Designing a minibinder for a phage tail protein

The surface this binder covers is mostly helical, with hydrophobic side chains set among polar and charged ones. It belongs to a phage tail protein from Edwardsiella piscicida, and the sequence here may be just one domain.

Target: MLYKELLLKPNSSPITIDAFGQKVTIRRLTAMELMEYNNSIDAEKGNAQALSELGVNLFLSALVHRDGSKPSPKELPTAAQVLSCQAQADILQAVTDVQRHSYGTLEEAKKN

Starting binder, 64 residues with two helices facing the target: GSDEEDRALFALFILIFNEIMREALRARANADPEDEDDEELGEEDVWDEAEELFERVIRILRSR

Co-folded model of the target and the binder:
């Protein structure tokens, strides 16, 4: 098997977390996805609504079914809907859980 | 707080945590045990500071 095949096979590493009082499954985001998020945040400085939606969309983009399969767009709310229905502390927890899982630090945070 | 104040505070925290992620990545990229520049925070120290700030921010958001 070629290194090209081995090194490009994604390791999504789905885990179950508590978000919004429910058990949900999140994957690890790729390095490209995290870089694009960082750049989008920088581009939207001064725009509170855009920044808030970027954060929620990061979390939504990480959601997968328990088997790691991607949910269809119809299965997900919009960022605006989440912002209108959920407490900001709970949203921030969900967003940072995705970030921590993607950078490989979530398991250490949970032990504390 | 007003809904506008709450949204502004949330957006500020999104910005802050994005910057923290950058600091952690810079610390990871600059990790060199033989480097004389030991005054910069290591990656683990950045994550420890982030966790403390995160818990304080969550407490603030829940109190509103």
């Amino acid at each position: 098997m070629l290194y090209k095949e081995l090194l490009l096979k994604p390791n999504s590493s789905p885990i179950t977390i508590d978000a919004f009082g429910q058990k949900v499954t999140i994957r690890r985001l790729t390095a490209m996805e995290l870089m694009e998020y960082n750049n989008s945040i920088d581009a939207e400085k001064g725009n509170a609504q855009a920044l808030s939606e970027l954060g929620v969309n990061l979390f939504l983009s990480a959601l997968v079914h328990r088997d790691g399969s991607k949910p269809s767009p119809k299965e997900l709310p919009t960022a605006a809907q989440v912002l209108s229905c959920q407490a900001q502390a709970d949203i921030l927890q969900a967003v940072t859980d995705v970030q921590r899982h993607s950078y490989g630090t979530l398991e250490e945070a949970k032990k504390n | 707080g007003s809904d506008e104040e709450d949204r502004a505070l949330f957006a500020l925290f999104i910005l802050i945590f994005n910057e923290i992620m950058r600091e952690a990545l810079r610390a990871r990229a600059n990790a060199d045990p033989e480097d004389e520049d030991d005054e910069e925070l290591g990656e683990e120290d950045v994550w420890d500071e982030a966790e403390e700030l995160f818990e304080r921010v969550i407490r603030i958001l829940r109190s509103r």

All structures and binding outcomes here are computed, and none is measured. Each candidate mutates the reference, meaning the best binder so far, and is compared with it.

The binder's Arg62, on its second helix, rests against the target's Ala89 and forms a salt bridge with Asp90. With lysine in place of Arg62, would the complex be more or less stable?

Result: Predicted to be less stable, so the starting design remains the reference. Lysine keeps the charge, but no reliable binding arrangement emerges to explain the loss.

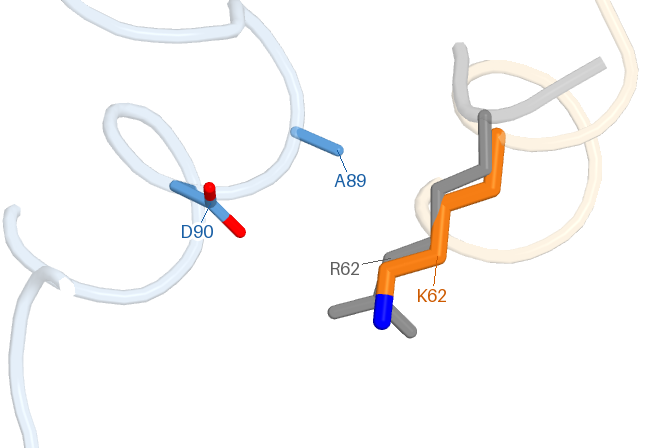
Lysine in place of Arg62 near the target's Ala89 and Asp90, with the old side chain gray, the new one orange and target residues blue. These views use one predicted model apiece and draw its polar contacts as dashes; the text goes by what most predictions agree on, which may be fewer bonds.

The binder's Arg28 hydrogen-bonds to the target's Tyr103 backbone, Val57 grazes its Leu92, and Leu61 covers its Gln88, Ala89 and Leu92. With methionine in place of Arg28, phenylalanine in place of Val57 and valine in place of Leu61, is affinity gained or lost?

Result: Lost, in the prediction, and the candidate is dropped. Its placement is too uncertain to blame any one mutation.

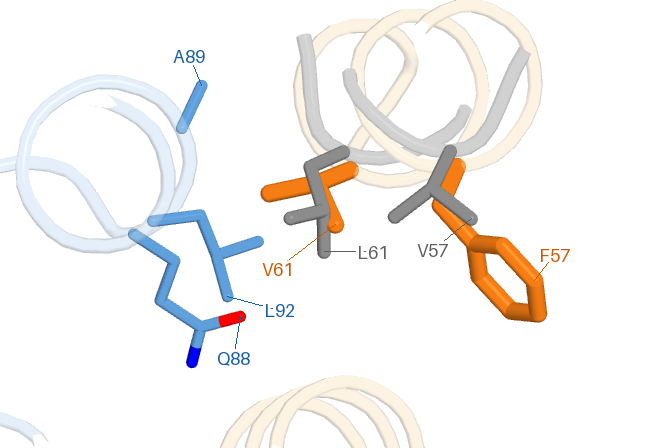
Valine in place of Leu61 and phenylalanine in place of Val57, near the target's Gln88, Ala89 and Leu92.

The binder's Trp47 lies against the target's Tyr103 and Thr105. Is there any binding penalty from glutamine in place of Trp47?

Result: Yes, a predicted penalty, so tryptophan stays. No dependable structure emerges, but glutamine probably cannot replace the broad ring surface.

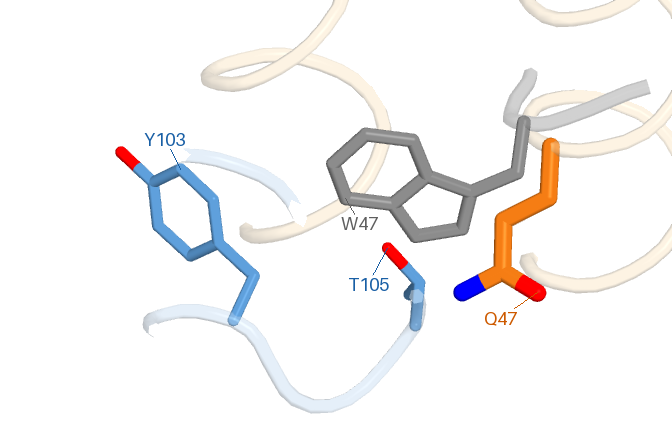
Glutamine in place of Trp47, beside the target's Tyr103 and Thr105.

On the binder's first helix, Arg7 brushes the target's Ala48, Gln49, Ser52 and Gln88, Leu12 has no lasting contact, and Leu15 meets the target's Lys45 and Leu51. Take leucine in place of Arg7, lysine in place of Leu12 and valine in place of Leu15: tighter, looser or the same binding?

Result: Tighter, as modelled, and all three mutations enter the reference. Leu7 settles against the target's Ala48 and Gln49, Val15 keeps the contact with Leu51, and Lys12 stays off the interface. Putting grease toward the target and charge toward water may help, though the credit cannot be divided.

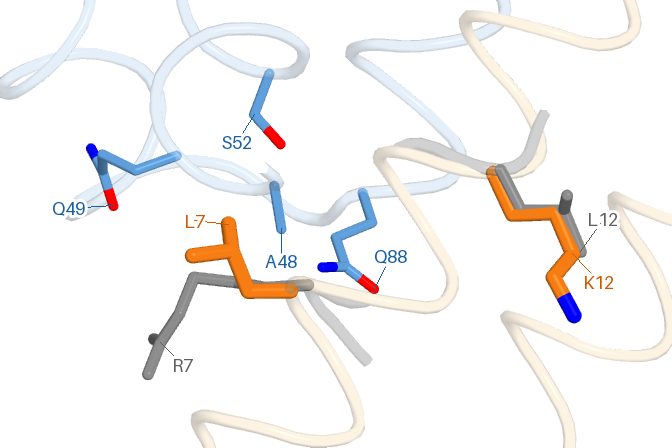
Leucine in place of Arg7 and lysine in place of Leu12, with the target's Ala48, Gln49, Ser52 and Gln88.

The binder's Phe17 sits on the target's Leu92 and Thr96. With tyrosine in place of Phe17, how well does it bind?

Result: Probably better than before, by prediction, so Tyr17 joins the reference. It contacts the target's Thr96 and Gln99, while the binder's Ile14 and Val15 pick up the target's Ile41 and Lys45 respectively. A ring with a polar tip plausibly suits these polar neighbors.

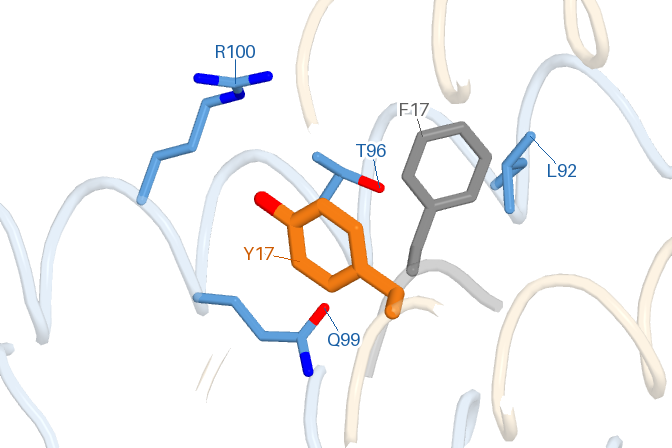
Tyrosine in place of Phe17, among the target's Leu92, Thr96, Gln99 and Arg100.

The binder's Phe10 nestles among the target's Ser52, Gln88, Ile91 and Leu92, while Tyr17 spans its Thr96 and Gln99. Would histidine in place of Phe10 and threonine in place of Tyr17 make the complex more or less stable?

Result: Predicted to be far less stable, and neither is kept. His10 retains its neighbors and adds a hydrogen bond to the target's Gln88, while Thr17 trades Gln99 for Leu92. Burying a polar ring, losing reach, or both could be responsible.

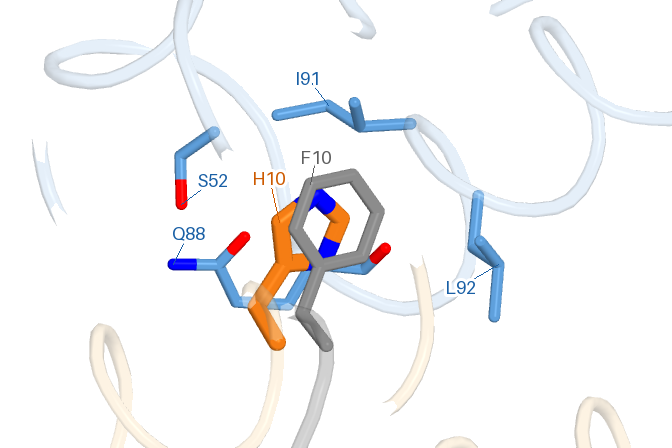
Histidine in place of Phe10, among the target's Ser52, Gln88, Ile91 and Leu92.

The binder's Met21 touches the target's Tyr103, and Phe54 covers its Leu92, Gln93 and Thr96. Does a variant with glycine in place of Met21 and histidine in place of Phe54 gain or lose affinity?

Result: It loses predicted affinity and is set aside. Gly21 hardly reaches the target's Tyr103, and His54 hydrogen-bonds to Gln93 but leaves Leu92 and Thr96. Both give up nonpolar contact, and glycine may also weaken the helix.

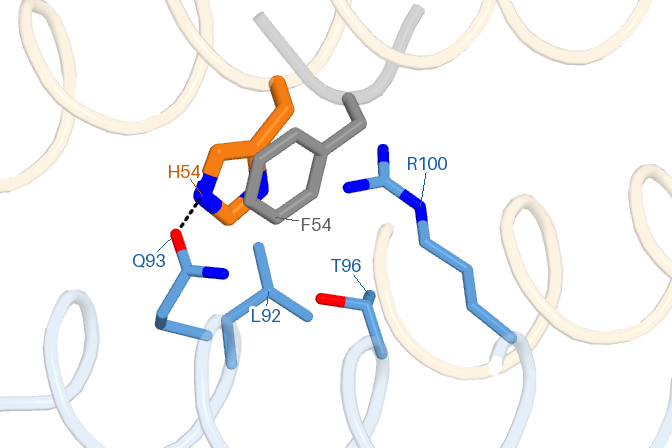
Histidine in place of Phe54, near the target's Leu92, Gln93, Thr96 and Arg100.

The binder's Glu51 forms a salt bridge with the target's Arg100, Met21 meets its Tyr103, and Leu61 covers its Gln88, Ala89 and Leu92. Any penalty from phenylalanine in place of Met21, leucine in place of Glu51 and valine in place of Leu61?

Result: Yes, a large predicted one, and the reference stands. The binder cannot be placed with confidence. Removing the charge pair may contribute, but nothing isolates it.

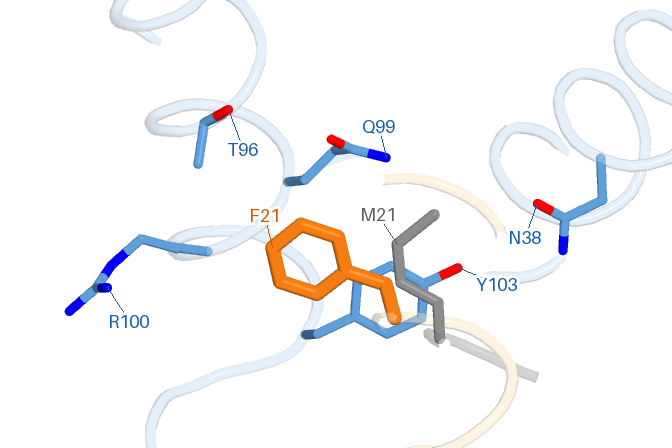
Phenylalanine in place of Met21, near the target's Gln99, Arg100 and Tyr103.

The binder's Asp6 skims the target's Gln88, Tyr17 lies on its Thr96 and Gln99, and Arg28 bonds to its Tyr103 backbone. What is the verdict on tyrosine in place of Asp6, glutamate in place of Tyr17 and threonine in place of Arg28?

Result: Looser in the model, so none carries forward. Tyr6 gains hydrogen bonds with the target's Gln88 and Glu17 gains one with Thr96, but Glu17 misses Gln99 and Thr28 loses hold of the target. The new bonds apparently do not cover the losses.

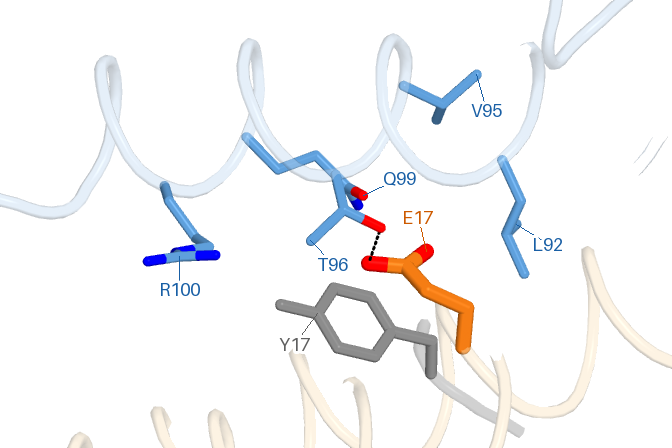
Glutamate in place of Tyr17, near the target's Leu92, Thr96 and Gln99.

The binder's Phe13 and Phe54 both press on the target's Leu92, with Phe54 also on Gln93 and Thr96. How well does it bind with leucine in place of Phe13 and tyrosine in place of Phe54?

Result: Probably less well, the model says, and both phenylalanines stay. Leu13 still touches the target's Leu92, but Tyr54 leaves it and reaches Arg100. Both polar rings tried at position 54 abandon Leu92, which may matter, though neither is tested alone.

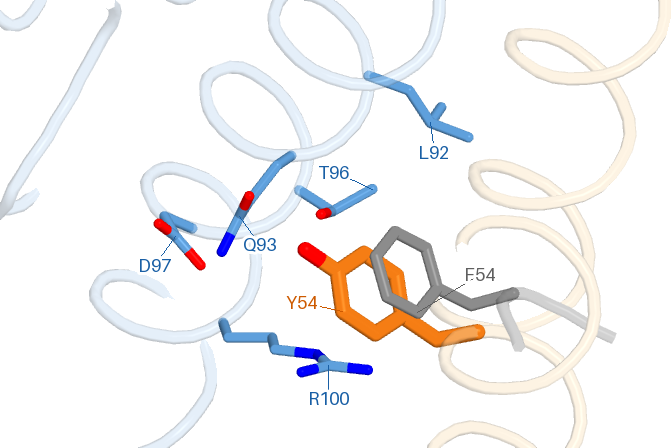
Tyrosine in place of Phe54, near the target's Leu92, Gln93, Thr96 and Arg100.

The binder's Leu7 rests on the target's Ala48. Would tyrosine in place of Leu7 leave the complex more or less stable?

Result: Less stable, as computed, so leucine stays. Tyr7 spreads onto the target's Gln49, Ser52 and Leu83, yet binder contacts with Asn38, Ile41 and Lys45 disappear. The bulky ring may nudge the first helix out of position.

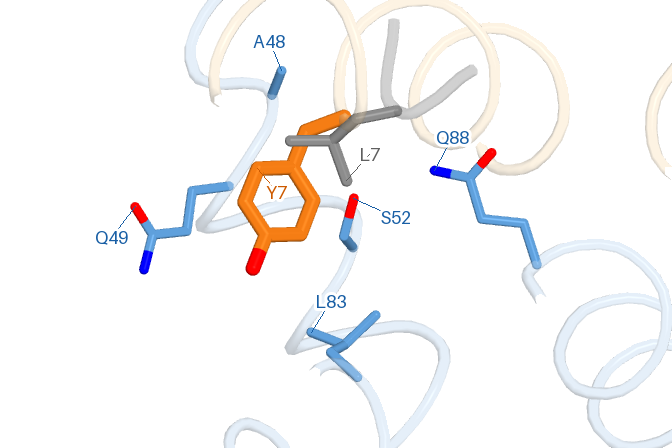
Tyrosine in place of Leu7, among the target's Ala48, Gln49, Ser52 and Leu83.

The binder's Phe13 touches the target's Leu92, and Asn18 touches its Asn38 and Ile41. With tyrosine in place of Phe13 and alanine in place of Asn18, is affinity gained or lost?

Result: Gained, according to the prediction, and this becomes the reference. Tyr13 keeps the target's Leu92 and adds a hydrogen bond to Thr96, while Ala18 makes only glancing contact. The new bond and alanine's preference for helices could each contribute.

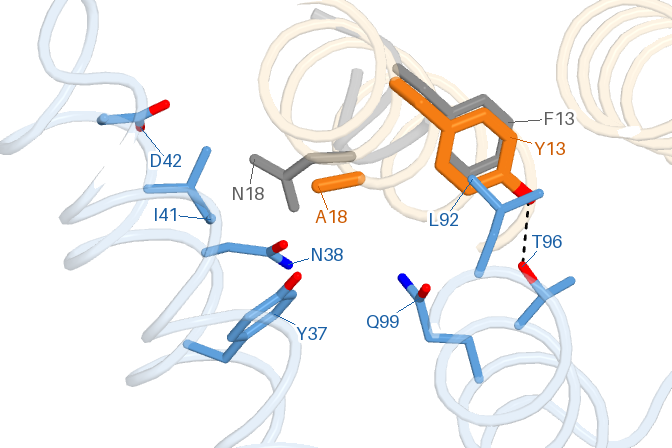
Alanine in place of Asn18 and tyrosine in place of Phe13, with the target's Asn38, Ile41, Leu92 and Thr96.

The binder's Val15 meets the target's Ile41, Lys45 and Leu51. Arg22 pairs with the target's Asp42 and bonds to its Asn38 backbone, and Leu61 covers its Gln88, Ala89 and Leu92. Any penalty from threonine in place of Val15, alanine in place of Arg22 and methionine in place of Leu61?

Result: Yes, a heavy predicted penalty, and the candidate is discarded. Met61 preserves its contacts, but Thr15 holds only the target's Ile41 and Ala22 holds nothing. The losses at binder positions 15 and 22 are the likelier causes.

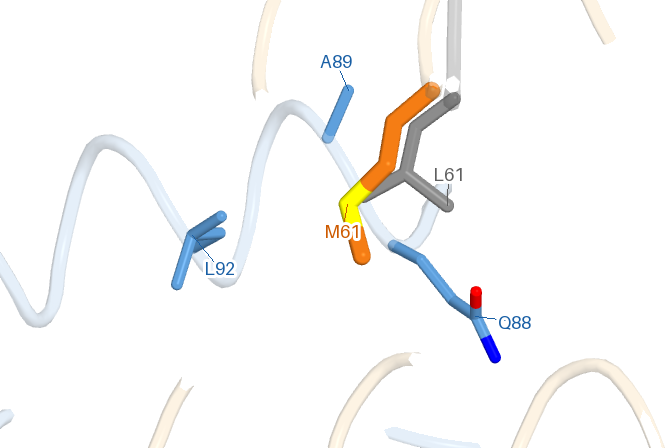
Methionine in place of Leu61, against the target's Gln88, Ala89 and Leu92.

The binder's Glu19 makes a salt bridge with the target's Lys45. With tyrosine in place of Glu19, is binding tighter, looser or the same?

Result: Predicted to be much looser, so glutamate stays. No trustworthy arrangement is found, but a neutral ring cannot balance the lysine's charge, suggesting that the salt bridge matters.

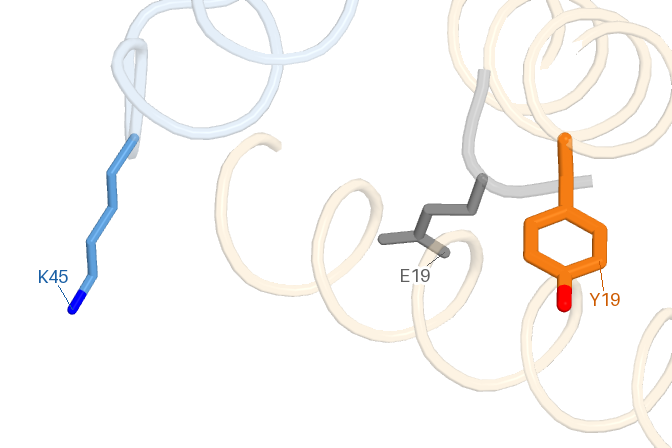
Tyrosine in place of Glu19, beside the target's Lys45.

The binder's Leu7 now only brushes the target around Ala48, Ala18 grazes its Tyr37, Asn38 and Gln99, and Val15 meets its Ile41, Lys45 and Leu51. How well does it bind with threonine in place of Leu7, isoleucine in place of Val15 and aspartate in place of Ala18?

Result: Probably about as well, by prediction, and the reference is unchanged. Thr7 touches the target's Ala48, Ile15 keeps Lys45 and Leu51, and Asp18 meets Ile41 and hydrogen-bonds to Asn38. These positions may be tolerant, or the effects may cancel.

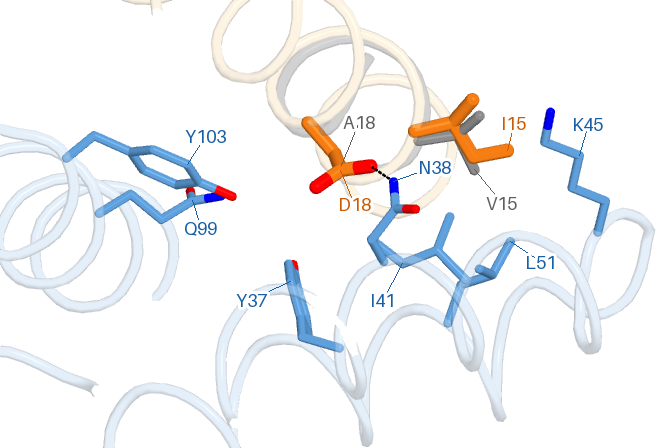
Isoleucine in place of Val15 and aspartate in place of Ala18, near the target's Asn38, Ile41, Lys45 and Leu51.

The binder's Tyr13 lies on the target's Leu92 and hydrogen-bonds to Thr96. Would tryptophan in place of Tyr13 make the complex more or less stable?

Result: Far less stable in the model, so tyrosine is retained. Trp13 touches the target's Leu92 but loses the bond to Thr96, and the binder's Leu61 slips off Leu92. Extra bulk and the missing hydroxyl may both hurt.

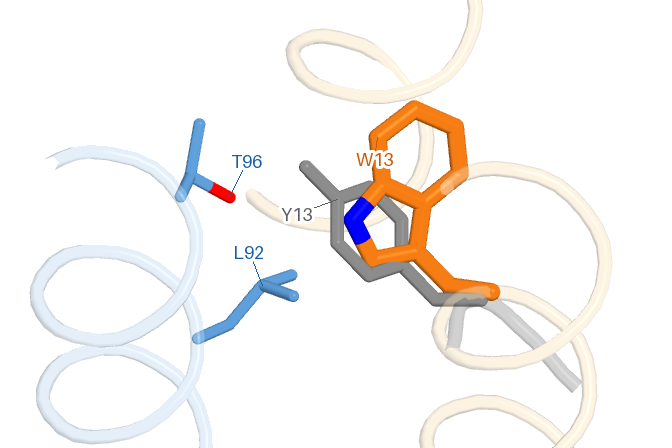
Tryptophan in place of Tyr13, beside the target's Leu92 and Thr96.

The binder's Val57 sits against the target's Leu92. Does glutamine in place of Val57 gain or lose affinity?

Result: It loses a great deal of predicted affinity, and valine stays. Gln57 scarcely meets the target's Leu92, and the binder's Tyr13 no longer bonds to Thr96. A polar amide probably disrupts this hydrophobic cluster.

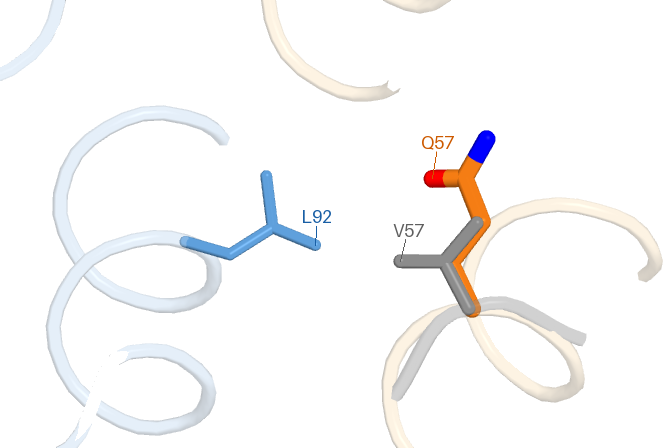
Glutamine in place of Val57, next to the target's Leu92.

The best design overall carries Leu7, Lys12, Tyr13, Val15, Tyr17 and Ala18. It is predicted to bind far better than the starting design, with a confidently modelled interface.

Final binder: GSDEEDLALFAKYIVIYAEIMREALRARANADPEDEDDEELGEEDVWDEAEELFERVIRILRSR

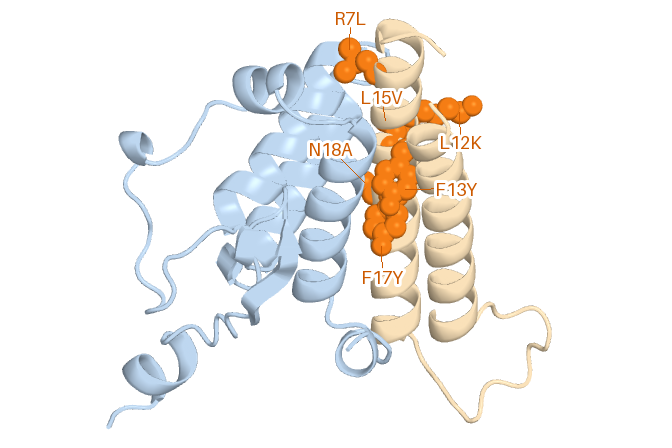
The whole final complex, with the target pale blue, the binder pale orange and side chains that differ from the start as orange spheres.

The predictions favor a hydrophobic cluster around the target's Leu92, supplied by the binder's Phe10, Phe54, Val57, Ile58 and Leu61. At its edge, they favor tyrosines at binder positions 13 and 17, reaching the target's Thr96 and Gln99. The binder's Met21, Leu25 and Trp47 cover the target's Tyr103, and a compact nonpolar residue at binder position 15 suits the target's Ile41 and Leu51.

They also favor keeping the binder's Glu19 opposite the target's Lys45, Arg22 opposite Asp42 and Glu51 opposite Arg100, along with the binder's Arg28 and Arg62, though of these only Glu19 and Arg62 are tested alone. They disfavor a bulky ring at binder position 7, tryptophan at 13, and polar side chains at 47 or within the hydrophobic cluster, where candidates that add a hydrogen bond still fare worse.